Antibody Fv variants against transcriptional coactivator p15 (PC4)

The target was bacterial transcriptional coactivator p15 (PC4), or one domain of it: MTDIKRNDTEIVRVSKREYKGHEFIDLRIYYQDDEGDYKPTKKGITINPKLVDELIDALKKEKDSAPEKE

The starting binder was an antibody Fv: VH: QVQLVQSGAEVKKPGASVKVSCKASGYTFTKYFIHWVRQAPGQGLEWMGRILTRNGETKYAPRLQDRVTMTRDTSTSTVYMELSSLRSEDTAVYYCARPEKLSPRYWGQGTTVTVSS VL: DVVMTQSPLSLPVTLGQPASISCKSSQSLFAGYDKNRLNWFQQRPGQSPRRLIYWASKRDSGVPDRFSGSGSGTDFTLKISRVEAEDVGVYYCMQDLNLPATFGQGTRLEIK

This is the structural model for those sequences.
């Protein structure tokens, strides 16, 4: 499980999870509550582990690319 | 009822330190951040930092981080704010506050700190 | 730091008339959990700040319904539908999505 700082009060959490014997990777925004605990938001995606290398390649490609036009 | 009661007024000379206390009651002390906010005479509000009372973790405003220290004592449900190397510009009312719904909701009565030569 | 800009800085109002205070932030205050992290505080003369509004538009319990907040992103407004004598004081907007938390300069509401 890895937390990436989004801002001073929010993170993106990358975690491997399981549901009914099926593994998946969750990338999700979490916020820090009044108790200092990080709570999940509805903003996130789930990725089949078999697709993670494709996602890594896509992220590397987009890192230095020019922004898409509307 | 959530209540925050602060220590009394302080008069200090430049270069000294001040330590203000904030005693909490009416809720579970270790479940919430405590924020510190100050207000110079006739001026607006300045956030100084926050402390997580369960473990003592702090975040300070960058302008003050070299001079401010926040601590807590869970046995007395008390938070402390210490400001060192005092200057005349540090003359202010100092408030502690507990959040609810992510921002300060319950405020102490304020502690006047006067820094004069 | 996120800069919070209030207008007007001085607001003389006739009793019973509406009042409106603008707050603009240098960055969006829209959080990942679909709330704008913008707060409004009232400070009566000689008193501690009192929170009126959180999440841009939610009134705290005990705050009269003549107070309302609106806005999103970078532009926010506090309205008082009918000003009463007890509303005299200074009003501050505040963001705490990014640290340090920052306040607007304050708006002094006075009865003329």
């Amino acid at each position: 499980m890895t937390d990436i700082k989004r801002n001073d009060t929010e993170i993106v959490r990358v975690s491997k999870r399981e549901y009914k014997g099926h593994e998946f990777i969750d990338l999700r925004i979490y916020y820090q509550d009044d108790e200092g605990d990080y709570k999940p938001t509805k903003k996130g995606i789930t990725i089949n582990p078999k697709l993670v290398d494709e996602l890594i390649d896509a992220l590397k490609k987009e890192k230095d690319s020019a922004p898409e036009k509307e | 009822q959530v209540q925050l009661v602060q220590s009394g007024a302080e008069v200090k000379k430049p270069g000294a330190s001040v330590k203000v206390s904030c005693k909490a009651s009416g809720y579970t002390f270790t479940k919430y951040f405590i924020h510190w906010v100050r207000q110079a005479p006739g001026q607006g509000l300045e956030w100084m930092g926050r402390i997580l009372t369960r473990n003592g973790e702090t975040k300070y405003a960058p302008r003050l981080q070299d001079r401010v220290t926040m601590t807590r004592d869970t046995s007395t449900s008390t938070v402390y704010m210490e400001l060192s190397s005092l200057r005349s510009e540090d003359t202010a009312v100092y408030y502690c506050a507990r959040p609810e719904k992510l921002s300060p909701r319950y405020w102490g009565q304020g502690t006047t700190v006067t820094v004069s030569s | 730091d996120v800069v919070m800009t209030q207008s007007p800085l001085s607001l003389p109002v006739t009793l019973g008339q509406p009042a409106s205070i603008s707050c603009k932030s240098s960055q969006s205050l829209f959080a990942g959990y679909d709330k704008n992290r913008l707060n409004w505080f009232q400070q009566r003369p000689g008193q501690s700040p009192r929170r009126l509004i959180y999440w841009a538009s939610k009134r705290d319990s005990g705050v009269p319904d003549r107070f309302s907040g609106s806005g999103s992103g970078t532009d926010f407004t506090l309205k008082i539908s009918r000003v009463e004598a007890e509303d005299v004081g200074v009003y501050y907007c505040m963001q705490d999505l990014n640290l340090p938390a920052t306040f607007g300069q304050g708006t002094r509401l006075e009865i003329k």

The site was an acidic surface of strands and loops, centered on target Asp8 to Glu10 and Tyr31 to Asp37. The heavy chain surrounded the turn at target Asp34 and Glu35, while the light chain made backbone hydrogen bonds to target Asp8, Thr9 and Glu10. Numbering ran sequentially along each chain, with heavy and light denoting the binder. All structures and binding effects, however plausible, were computed rather than measured. Each candidate was built on and compared with the baseline, the best design up to that point.

Heavy p.Lys31Tyr with heavy p.Glu100Tyr was predicted to impair binding severely. Heavy Lys31 had rested against target Glu35, and heavy Glu100 had only grazed target Asp34. The candidate could not be placed reliably on the target, so neither tyrosine could be singled out.

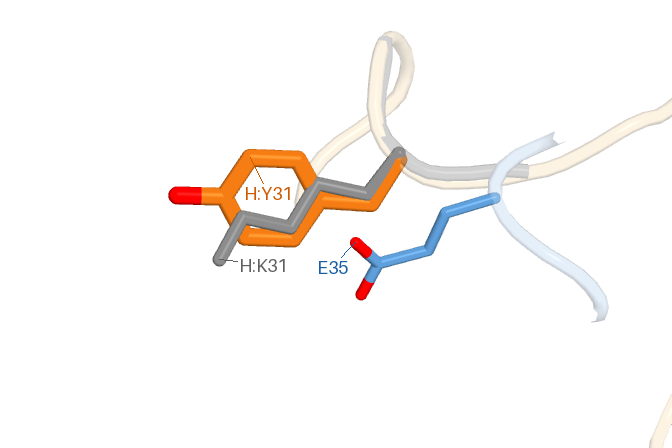
Heavy p.Lys31Tyr is overlaid on the earlier pose near target Glu35, with the old side chain gray, the new one orange and the target blue. The close-ups each come from a single predicted structure, whose polar contacts are dashed; some don't hold up in repeat predictions, and the text doesn't count them.

Heavy p.Glu100Ile with light p.Tyr33Phe left predicted affinity about unchanged. The isoleucine stayed at the margin of target Asp34. Light Phe33 kept target Thr41, lost target Tyr31 and made a backbone hydrogen bond to target Glu10. Heavy Phe33 lost its backbone bond to target Asp34 and heavy Pro99 its packing there, while heavy Leu102 exchanged target Tyr31 for Thr9 and Gln32. Gains may have offset losses, and neither mutation was kept.

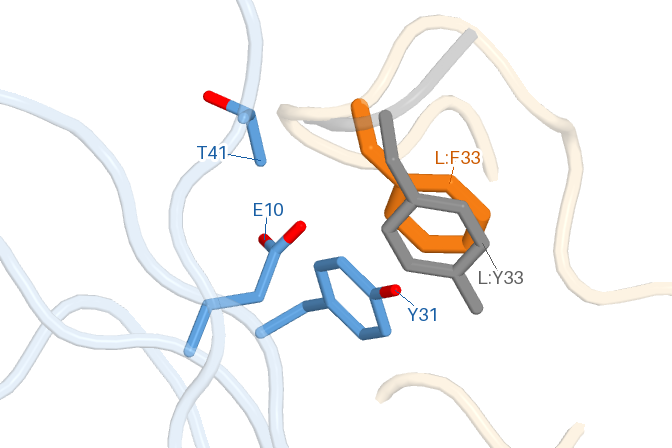
Light p.Tyr33Phe is shown with target Glu10, Tyr31 and Thr41.

Heavy p.Glu100Asp with light p.Leu97Phe was strongly disfavored by the calculation. Light Leu97, in CDR-L3, had bonded to target Thr9 through its backbone, whereas heavy Glu100 had hardly reached the target. No dependable model of the complex emerged to show whether the shorter acid or the larger ring was responsible.

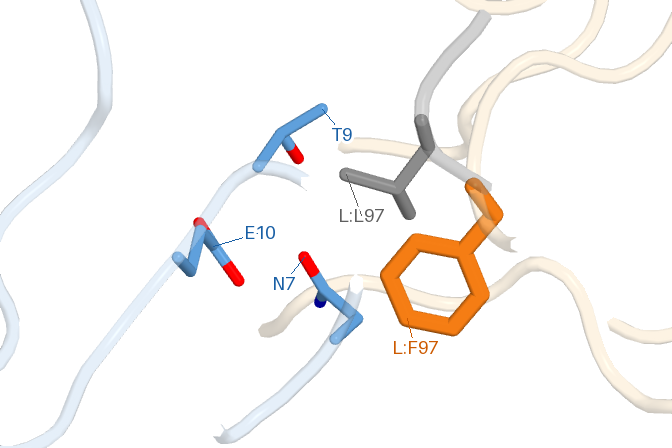
Light p.Leu97Phe is shown with target Asn7, Thr9 and Glu10.

With heavy p.Phe33Thr and heavy p.Arg54Tyr, predicted affinity decreased sharply. Heavy Phe33 had covered target Gln32, Asp34 and Gly36. Heavy Arg54 had formed a salt bridge with target Asp37 and a hydrogen bond to the target Glu35 backbone. Removing both a broad packing surface and a complementary charge was plausibly costly, but the new arrangement was too uncertain to interpret.

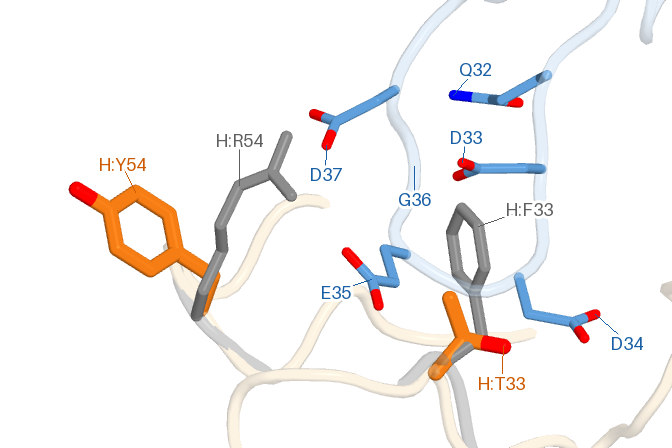
Heavy p.Phe33Thr and p.Arg54Tyr are overlaid on the earlier pose beside target Gln32 to Asp37.

Light p.Asp96Asn with light p.Leu99Phe was predicted to improve binding. Light Phe99 kept the leucine's backbone bond and packing with target Asp8 and also reached target Thr9, which light residue 96 only brushed before and after. Light Asn98 gained packing and a hydrogen bond with target Asp8, while heavy Lys59 lost both its salt bridge to that residue and an unfavorable approach to target Lys5. Wider packing and less negative charge near an acidic surface could each have helped. Both mutations entered the baseline.

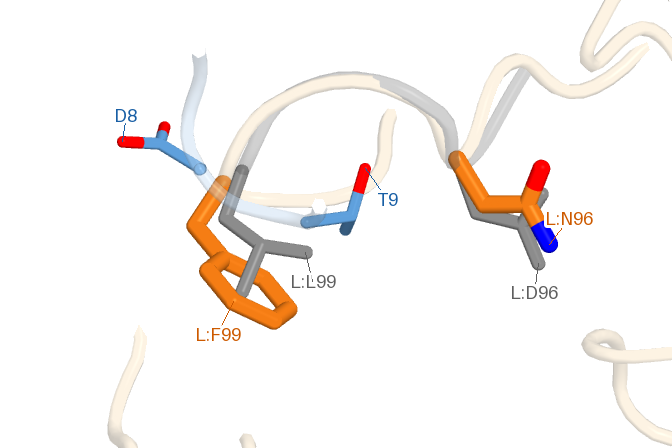
Light p.Leu99Phe and p.Asp96Asn are shown with target Asp8 and Thr9.

Heavy p.Phe33Asn was inferior by the score. The backbone bond to target Asp34 survived, but the ring's packing against target Gln32, Asp34 and Gly36 disappeared. Heavy Arg50 also lost its hydrogen bond to target Gln32, and heavy Arg54 traded its bond to the target Glu35 backbone for a salt bridge with that residue. This single mutation suggested that a small polar side chain could not replace the aromatic cover over the turn.

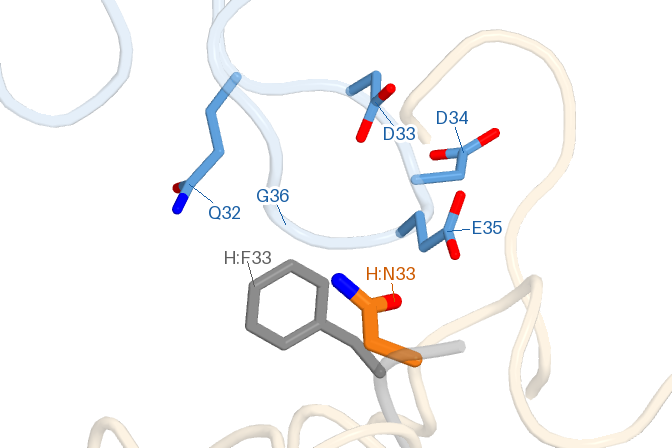
Heavy p.Phe33Asn is shown with target Gln32 to Gly36.

Heavy p.Leu52Ile with heavy p.Leu102Asp was predicted to be harmless but brought no gain. Isoleucine lay against target Gly36 as leucine had. Heavy Asp102 gave up packing with target Tyr31 and Asp33 and put a like charge near target Asp34, though it kept its backbone bond there. A new salt bridge from heavy Arg54 to target Glu35 may have compensated in part. The baseline stood.

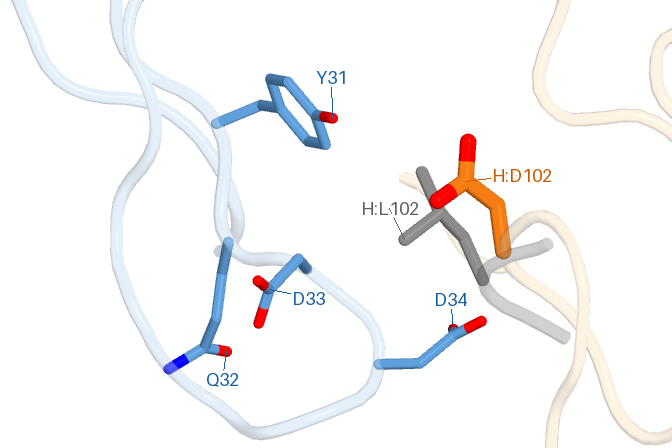
Heavy p.Leu102Asp is shown with target Tyr31 to Asp34.

Heavy p.Leu52Arg with light p.Gly32Lys was predicted to be very harmful. Heavy Leu52 had sat against target Gly36, and the light Gly32 backbone had bonded to target Glu10. The long side chains may have been hard to accommodate despite their complementary charge, although there was no trustworthy pose to confirm this.

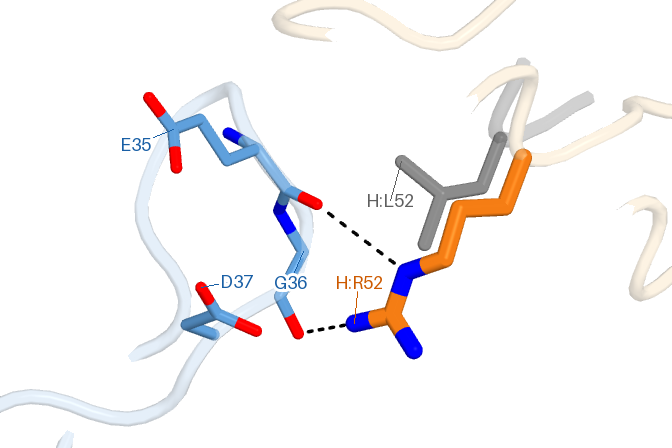
Heavy p.Leu52Arg is shown with target Glu35, Gly36 and Asp37.

After heavy p.Arg50Asn and light p.Tyr33Glu, predicted affinity decreased. The shorter heavy Asn50 lost the hydrogen bond to target Gln32. Light Tyr33 had contacted target Glu10, Tyr31 and Thr41 in this baseline, and glutamate retained only Tyr31. Light Leu97 and Asn98 also lost their bonds to target Thr9 and Asp8, respectively, so the cost could have come from either chain.

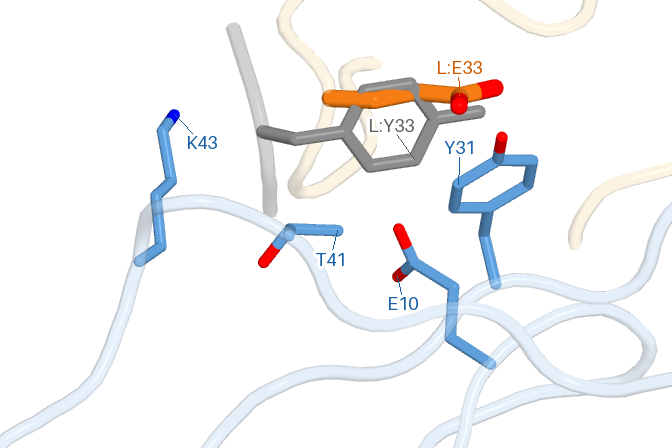
Light p.Tyr33Glu is shown with target Glu10, Tyr31, Thr41 and Lys43.

Light p.Ala31His with light p.Leu97Tyr was about level with the baseline by the score. The histidine remained peripheral. Light Tyr97 kept the backbone bond to target Thr9 and added packing and hydrogen bonds with target Asn7 and Glu10. However, light Asn98 let go of target Asp8, and light Tyr33 of target Thr41, perhaps canceling the gain. The pair was not carried forward.

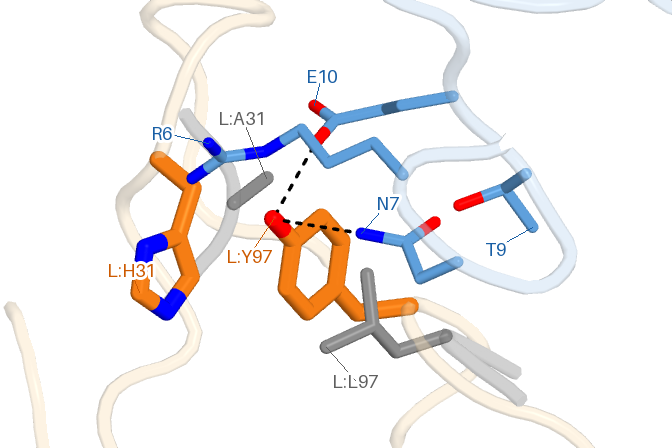
Light p.Leu97Tyr and p.Ala31His are shown with target Arg6, Asn7, Thr9 and Glu10.

Heavy p.Arg54Lys with light p.Tyr33Asp was strongly favored by the calculation. Lysine preserved the salt bridge to target Asp37 and the bond to the target Glu35 backbone. Light Asp33 still lay against target Tyr31 and Thr41, but no longer against target Glu10. These modest differences did not explain so large a change or reveal which mutation mattered. The candidate became the baseline.

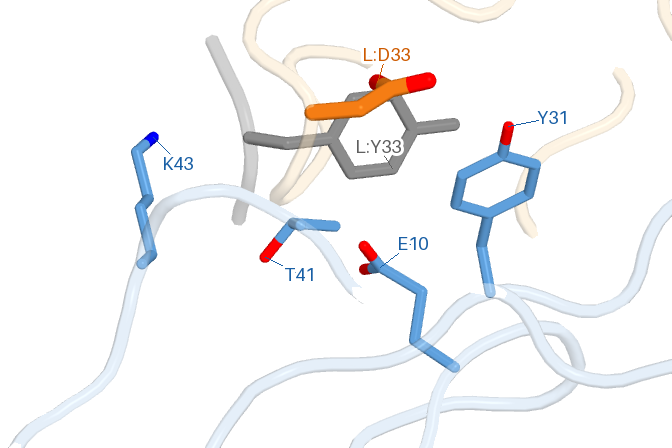
Light p.Tyr33Asp is shown with target Glu10, Tyr31, Thr41 and Lys43.

With light p.Ala101Phe, predicted affinity increased. Alanine had made no lasting contact with the target, whereas phenylalanine reached target Thr9 and took over that packing from light Phe99. The larger side chain probably filled space beside the target loop that a methyl group had left open. The mutation joined the baseline.

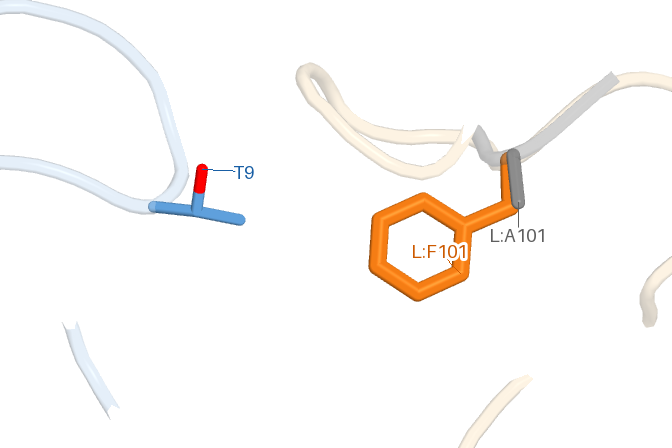
Light p.Ala101Phe is shown with target Thr9.

Heavy p.Lys31Asn with light p.Gly32Tyr was far inferior by the score. Asparagine still touched target Glu35, though without a complementary charge. Light Tyr32 kept the backbone bond to target Glu10, packed against target Arg6 and Ile29, and hydrogen-bonded to that arginine. Meanwhile three heavy-chain contacts vanished: the Phe33 backbone bond to target Asp34, Pro99 packing with target Asp34, and Leu102 packing with target Tyr31. The added bulk may have shifted the binder, but the same three losses had occurred in the neutral candidate carrying light p.Tyr33Phe, so they were not a full explanation.

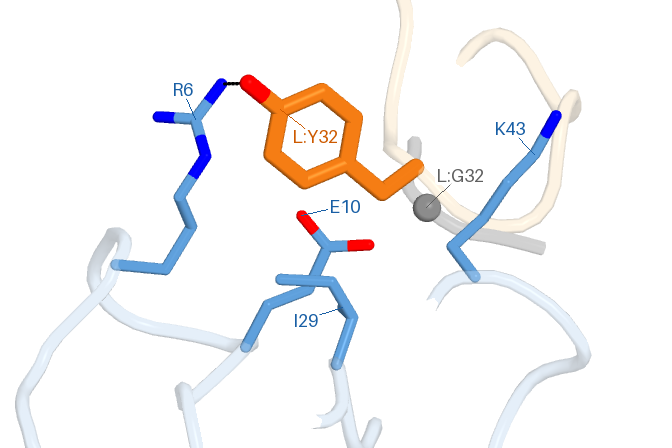
Light p.Gly32Tyr is shown with target Arg6, Glu10, Ile29 and Lys43.

Light p.Arg37Glu was predicted to impair binding greatly. Arginine had only skimmed target Tyr31, and glutamate made no stable contact. The same three heavy-chain contacts were lost, though others appeared, including a salt bridge from heavy Lys31 to target Glu35. The arginine may have mattered indirectly, by supporting neighboring loops or supplying positive charge near an acidic target.

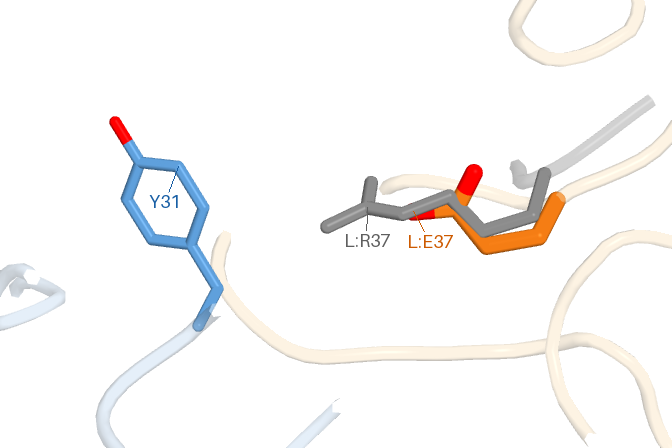
Light p.Arg37Glu is shown with target Tyr31.

Light p.Arg37Tyr with light p.Phe99His was heavily disfavored by the calculation. Tyrosine reached target Thr9, and histidine preserved the contacts with target Asp8. Light Asp33 gained a backbone bond to target Glu10 but brought its negative charge close, and the three heavy-chain contacts again disappeared. The result fitted a supporting role for light Arg37, although the histidine could also have contributed.

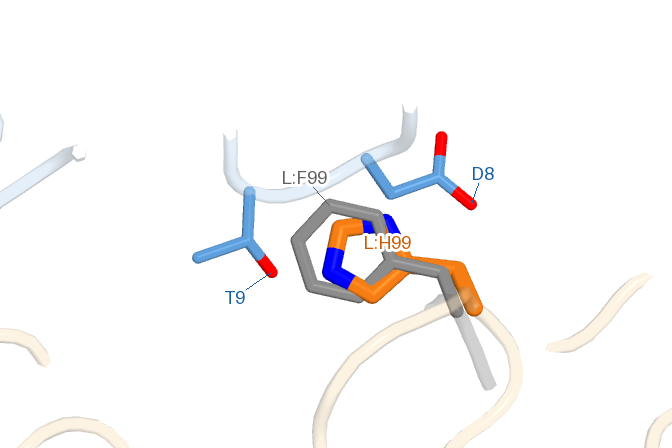
Light p.Phe99His is shown with target Asp8 and Thr9.

Light p.Asp33Pro was predicted to be harmful. Proline lay against target Tyr31 just as aspartate had, and light Arg37 gained a hydrogen bond to target Thr9. The contacts did not account for the decline, though proline's rigid backbone may have suited CDR-L1 poorly.

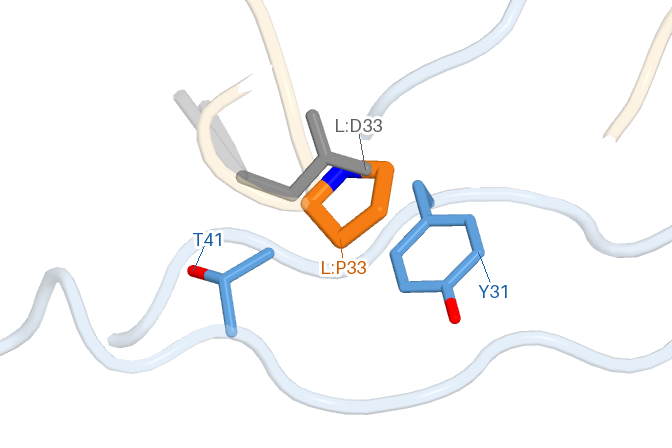
Light p.Asp33Pro is shown with target Tyr31 and Thr41.

The best design carried heavy p.Arg54Lys and light p.Tyr33Asp, p.Asp96Asn, p.Leu99Phe and p.Ala101Phe. It was far superior to the start by the score, and its interface was modeled with confidence. Its sequence was: VH: QVQLVQSGAEVKKPGASVKVSCKASGYTFTKYFIHWVRQAPGQGLEWMGRILTKNGETKYAPRLQDRVTMTRDTSTSTVYMELSSLRSEDTAVYYCARPEKLSPRYWGQGTTVTVSS VL: DVVMTQSPLSLPVTLGQPASISCKSSQSLFAGDDKNRLNWFQQRPGQSPRRLIYWASKRDSGVPDRFSGSGSGTDFTLKISRVEAEDVGVYYCMQNLNFPFTFGQGTRLEIK

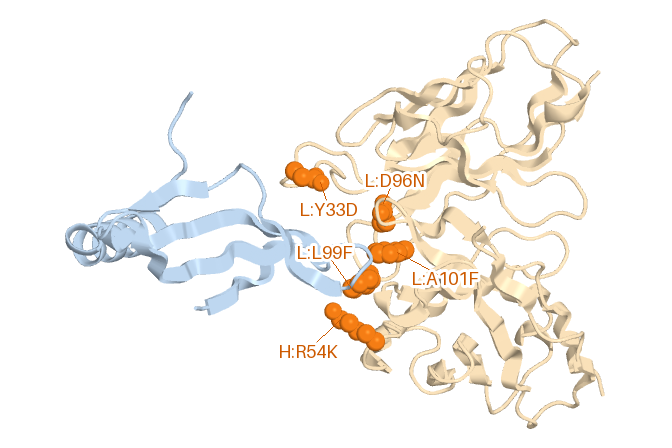
The final complex is shown with the target pale blue, the binder pale orange and the side chains that differ from the start as orange spheres.

Overall, the predictions favored a binder that held both acidic loops of the target. Around target Asp34, they favored an aromatic ring at heavy position 33, alongside an aliphatic residue at heavy 52, a positive charge at heavy 54 facing target Asp37, and heavy Arg50 reaching target Gln32. Heavy residues 101 and 102 supplied backbone hydrogen bonds. At target Asp8 and Thr9, the preference was for CDR-L3 backbone bonds supported by aromatic packing, most clearly from light Phe101. Light Asn96 with Phe99, and heavy Lys54 with light Asp33, were favored as pairs.

The predictions argued against a small polar residue at heavy 33, proline at light 33 and replacement of light Arg37, despite its slight direct contact. Large side chains at light 32 and loss of heavy Lys31 were also disfavored, though only ever in combination with another mutation. Extra contacts at one position did not reliably raise predicted affinity when others were lost across the interface.